The target was a DUF3168 domain-containing protein from unclassified Caudoviricetes.

Target sequence: MYGPIFIGAVREVFPQGGNPVIDVWDTTPPKDWVVSADPARARGFVLFQDVGGVPTYFTEGNMAEQSNARLQITLWASTPQLRYTWSRALMKHLAKHPQFEPLDSPQSLHDTNTELYGARFDVSCWYDAD

Starting binder sequence: PSPEFREVLRQFKELAEEFKEVGNYVNYNALAILADDDDLGFWDGATEEDLRQARDLVVYSREQIAAIRRARA

This is the structural model for those sequences.
């Protein structure tokens, strides 16, 4: 399962219960998520969504034992600077992680309805086929 | 990375320790990752825009640390 593996990698960068709080969710945030009004304690979150992958029989050397997912990752933060800091730290960490390979550079996003700043990039994830 | 970018990364290390001191462990860890000497190759090909954003981040981080300290006073 790629979900727990990805969430675990994110928690290595943003420990659970941290300050500020950085949440991680599959695809969409909860309806009741709100940004912190205190800029010193700003919140953010990371979304991941499976958008494809390579079939397992094309995998290197470990085809029968591994699966692949292509994950679209979107990080949202309350300021452009936090978006920059957090997205680049996450991408650098994933680039070193043995199960992940970033596939592109982050695309900058801005949601004018929520006034959140986003960074989006795709990664390849190799995980054990269960 | 350029000498100018290496100086900014040095400042990231200093700011990471300041965030740790004020209890902002998420920004501490994020800046420590960005400035890690073992992986400076991540910044190969850094652009002039990357340098501008990194310098802006230094200024922003100082302001955030100051705001945290004021809130605790």

All structures and binding outcomes here were predicted by computer, not measured.

The first candidate combined L34V and F42L. The binder's L34 lay against target T85, R88 and A89, with a backbone hydrogen bond to K92, while its F42 touched target M91 and K92. Carrying both edits, the binder was predicted to attach less firmly, so the starting design remained the parent sequence. V34 lost T85 and the hydrogen bond, and L42 lost M91. The smaller side chains probably covered this target helix less well, though their effects could not be separated.

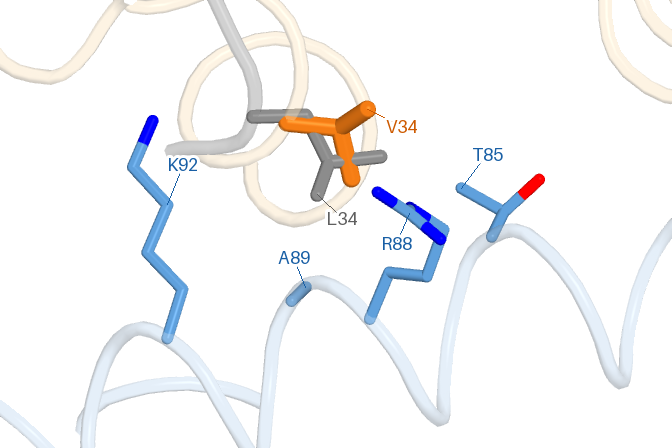
Binder edit L34V, with the old side chain in gray, the new one in orange, and target T85, R88, A89 and K92 in blue. These views use one predicted model apiece and draw its polar contacts as dashes; some don't hold up in repeat predictions, and the text doesn't count them.

L34F put an aromatic ring in place of the same leucine, next to target T85, R88 and A89. Relative to the parent sequence, it was predicted to be severely detrimental to binding. The candidate could not be placed reliably on the target, so its contacts were unknown. The ring may have been too bulky for the site.

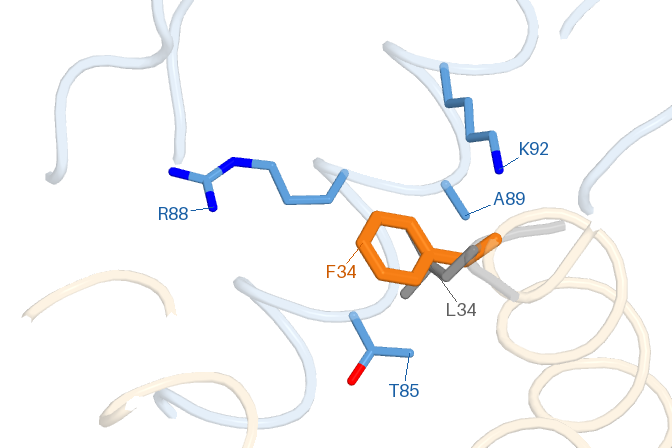
L34F superimposed on the parent sequence's pose, with target T85, R88, A89 and K92.

The next candidate paired F42W with Q64L. Binder F42 rested on target M91 and K92, whereas binder Q64 only grazed target P39 and A40. This variant's modelled grip was tighter than before, and it became the parent sequence. W42 kept both contacts and reached target A95, while L64 just brushed A40. Binder D39 also exchanged its backbone hydrogen bond to target K92 for a salt bridge with K96. Extra nonpolar surface may have helped, but neither edit could be credited alone.

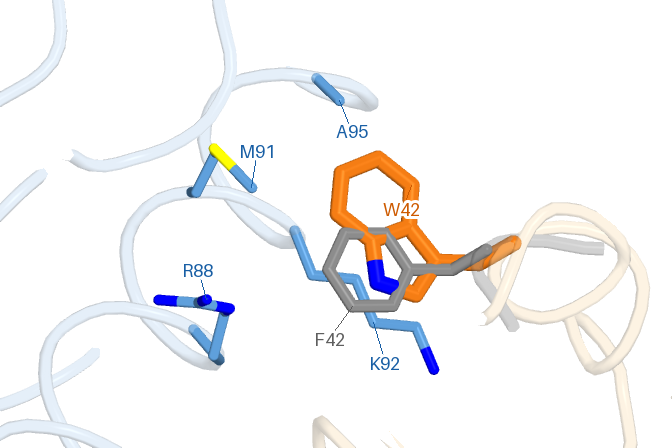
F42W beside target R88, M91, K92 and A95.

L57I and L64K altered two leucines on one binder helix, the first lying against target Q81, Y84 and T85, the second skimming A40. With these edits, the predicted association deteriorated sharply. No dependable arrangement of the complex emerged. Branching near the backbone at position 57 or the new charge at 64 could have been responsible.

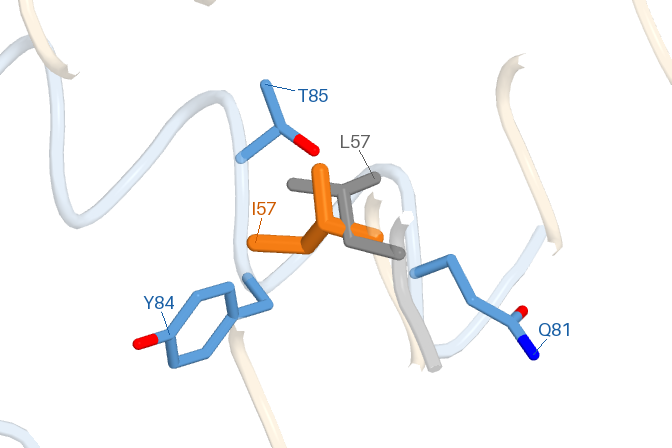
L57I superimposed on the parent sequence's pose, with target Q81, Y84 and T85.

W42F restored phenylalanine where tryptophan touched target M91, K92 and A95, and E63Q changed a residue with no lasting target contact. The computed effect was about neutral, and the parent sequence was kept. F42 lost A95, binder D39 traded its salt bridge back for the bond to target K92, and binder D50 gained a hydrogen bond to target Y84. Either ring seemed adequate at position 42, unless E63Q masked a difference.

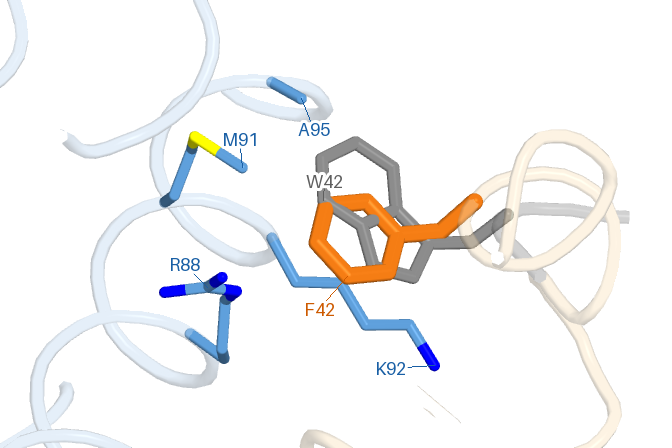
W42F beside target R88, M91, K92 and A95.

D50H replaced an aspartate in faint contact with target Y84 and R88. Carrying it, the binder was expected to attach less firmly. Histidine touched the same residues just as lightly, so the contacts did not explain the result. Perhaps a negative charge was useful near the positive R88.

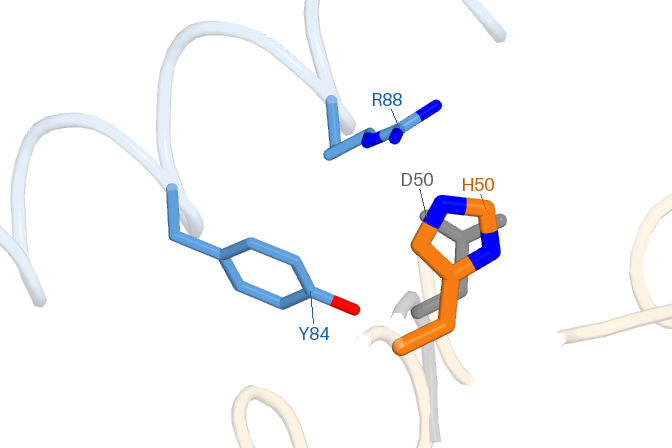
D50H near target Y84 and R88.

I33V shortened an isoleucine that sat against target V13, A89 and K92 and bonded to K92 through its backbone. The edit was predicted to be detrimental to binding. Valine kept the A89 and K92 contacts but lost V13, and binder N29 lost its hydrogen bonds to the backbone of target E12 and V13. Isoleucine's extra carbon probably helped it span two target helices.

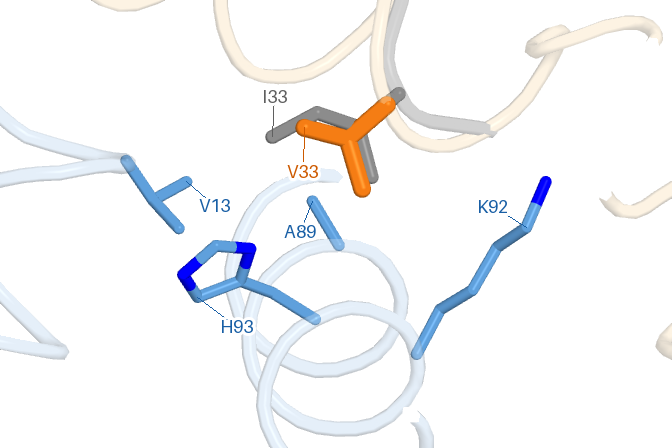
I33V among target V13, A89, K92 and H93.

Q53N shortened a glutamine resting on target Y84. The candidate's modelled grip was hardly tighter or looser than before, and the edit was not kept. Asparagine still lay against Y84, suggesting that either amide could reach the ring.

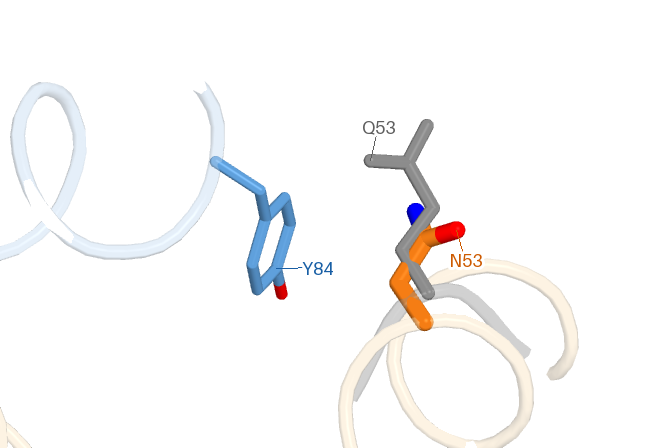
Q53N beside target Y84.

D56N removed the charge from an aspartate that hydrogen-bonded to target Q81. With this edit, the predicted association deteriorated. N56 only grazed Q81, and binder W42 lost its contact with target A95. The amide may have suited this spot poorly, although that did not establish a need for the original hydrogen bond.

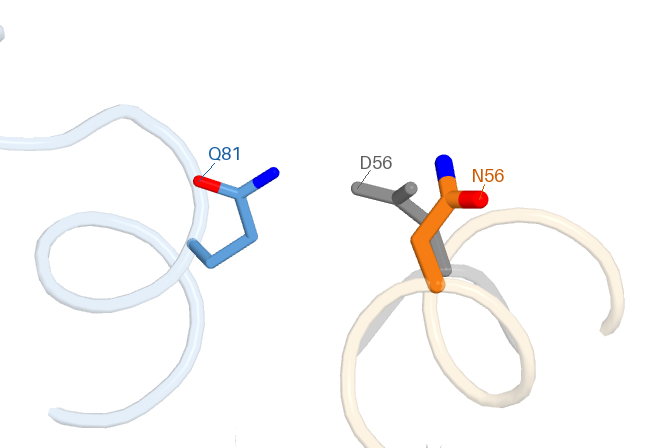
D56N beside target Q81.

L57A cut the leucine touching target Q81, Y84 and T85 down to a methyl side chain. The computed effect was favorable for binding, and this candidate became the parent sequence, retaining F42W and Q64L. A57 made only slight contact with Q81 and T85, but binder D50 gained a hydrogen bond to target Y84 and binder D56 settled against Q81. Hydrogen bonds from binder N29 to target E12 and from binder Y60 to target T79 were lost. Alanine, small and well suited to helices, may have let its neighbors seat more comfortably.

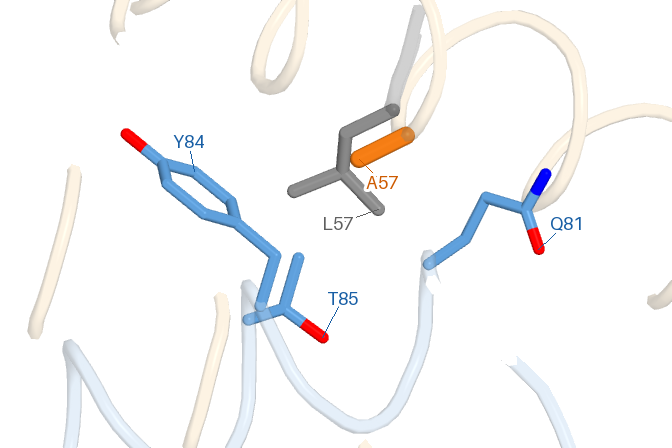
L57A facing target Q81, Y84 and T85.

D56A removed the carboxylate of a residue that now both leaned on and hydrogen-bonded to target Q81. Carrying it, the binder was predicted to attach about as firmly, and the parent sequence stood. A56 scarcely reached Q81, while binder N29 regained its bond to the backbone of target E12. The bond to Q81 thus appeared dispensable, at least alongside A57, so its loss alone was a doubtful explanation for D56N.

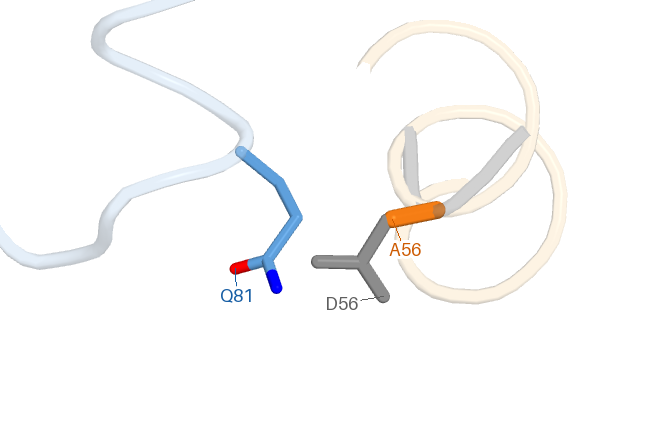
D56A beside target Q81.

N27P and D39F came together. Binder N27 touched and hydrogen-bonded to target W86, and binder D39 lay against target K92 and K96, forming a salt bridge with the latter. The pair was predicted to be detrimental to binding. P27 touched target P20 instead of W86, and F39 met both lysines without the salt bridge. Proline lacks the amide and phenylalanine the charge behind those polar links, so either edit could have contributed.

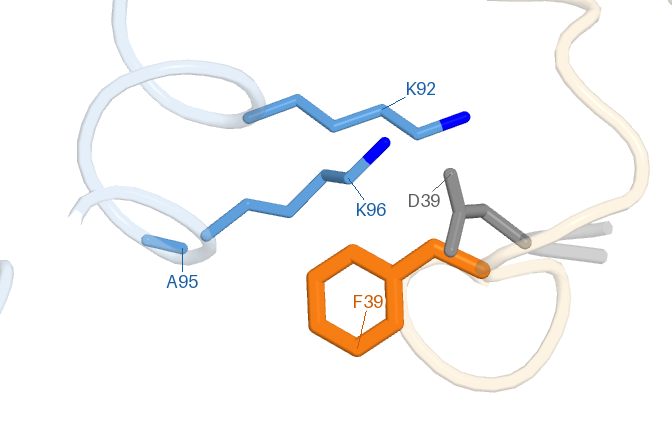
D39F beside target K92, A95 and K96.

L31A and D39P changed a leucine resting on target T85 and the same loop aspartate next to target K92 and K96. This candidate's modelled grip was far looser than the parent sequence's. Neither new residue held a consistent target contact, and binder D56 and I68 lost target Q81 and A40, respectively. Removing two supports at once may have shifted the binder, though each edit's share was unknown.

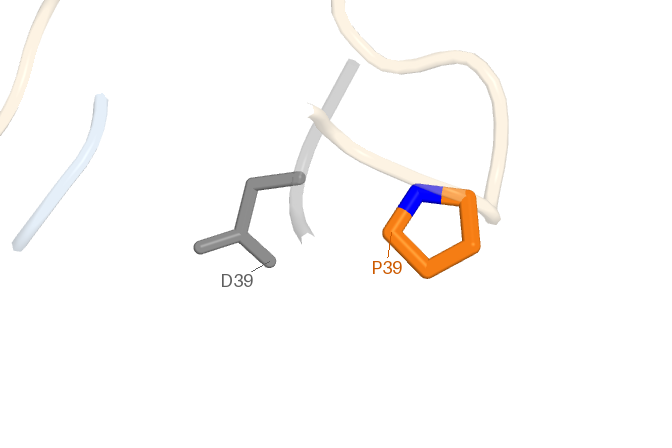
D39P, with the parent binder superimposed on the new pose and no target residue near enough to draw.

I68V trimmed an isoleucine touching target A40. With this edit, the predicted association held, and the parent sequence was unchanged. Valine still met A40, so the extra carbon seemed to matter less here than at binder position 33.

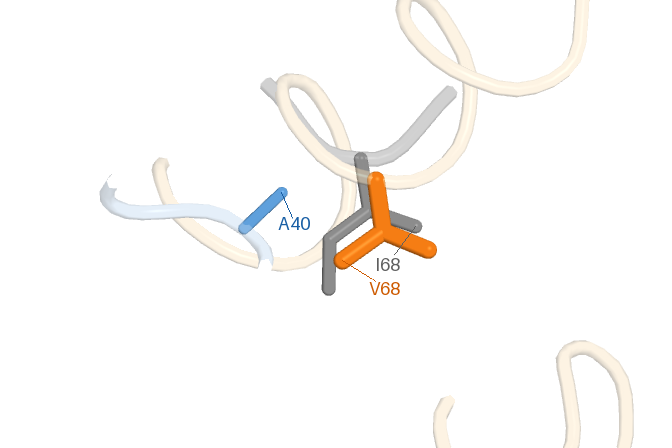
I68V beside target A40.

W42E put a carboxylate in place of the ring covering target M91, K92 and A95. The computed effect was unfavorable for binding. E42 merely brushed target R88 and K92, and binder D50 and D56 lost their hydrogen bonds to target Y84 and Q81. Despite its nearby positive charges, this patch apparently preferred a broad nonpolar surface, which can lie along methionine and the hydrocarbon stem of lysine.

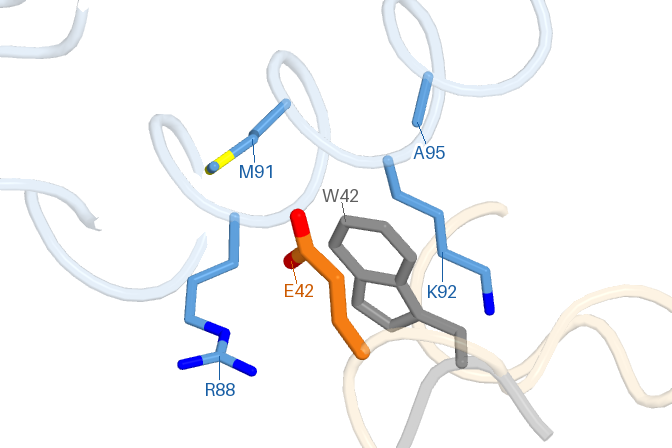
W42E beside target R88, M91, K92 and A95.

L34V was then made alone, shortening the leucine on target T85, R88 and A89. Carrying it, the binder was expected to attach less firmly. V34 kept R88, A89 and the backbone bond to target K92, but again lost T85. Taken with L34F, this suggested that leucine offered the reach that valine lacked without the bulk of a ring.

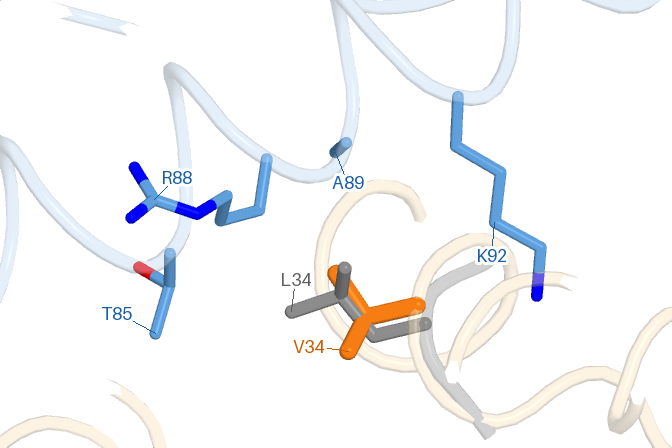
L34V beside target T85, R88, A89 and K92.

The best design overall carried F42W, L57A and Q64L, and was predicted to bind far better than the starting design.

Final binder sequence: PSPEFREVLRQFKELAEEFKEVGNYVNYNALAILADDDDLGWWDGATEEDLRQARDAVVYSRELIAAIRRARA

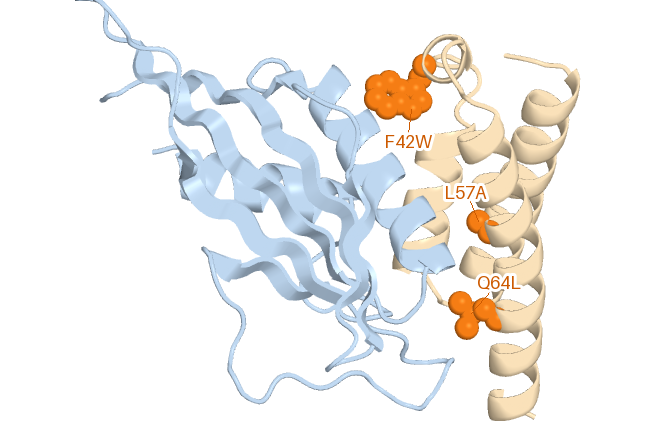
The final complex, with the target in pale blue, the binder in pale orange and side chains that differ from the start as orange spheres.

The predictions favored a binder that laid well-sized nonpolar side chains along the target helix running from Q81 to K96. On the binder, that meant isoleucine at 33 to bridge to target V13, leucine at 34 to reach target T85, and tryptophan or phenylalanine at 42 over target M91 and K92. Alanine was preferred to leucine at 57, and aspartate to histidine at 50. Support for binder N27, L31, D39 and L64 came only from paired edits. Binder G23, Y25 and V26 made backbone hydrogen bonds to target N19, and binder Y60 covered target T79, Q81 and L82, but these positions were never varied.

Shorter side chains were tolerated at binder positions 53 and 68, as was alanine at 56 alongside A57. The predictions argued against valine at 33 or 34, phenylalanine at 34, glutamate at 42 and, at least alongside L57, asparagine at 56. They also disfavored L57I with L64K, and both pairs of edits that took the binder's aspartate away from target K96.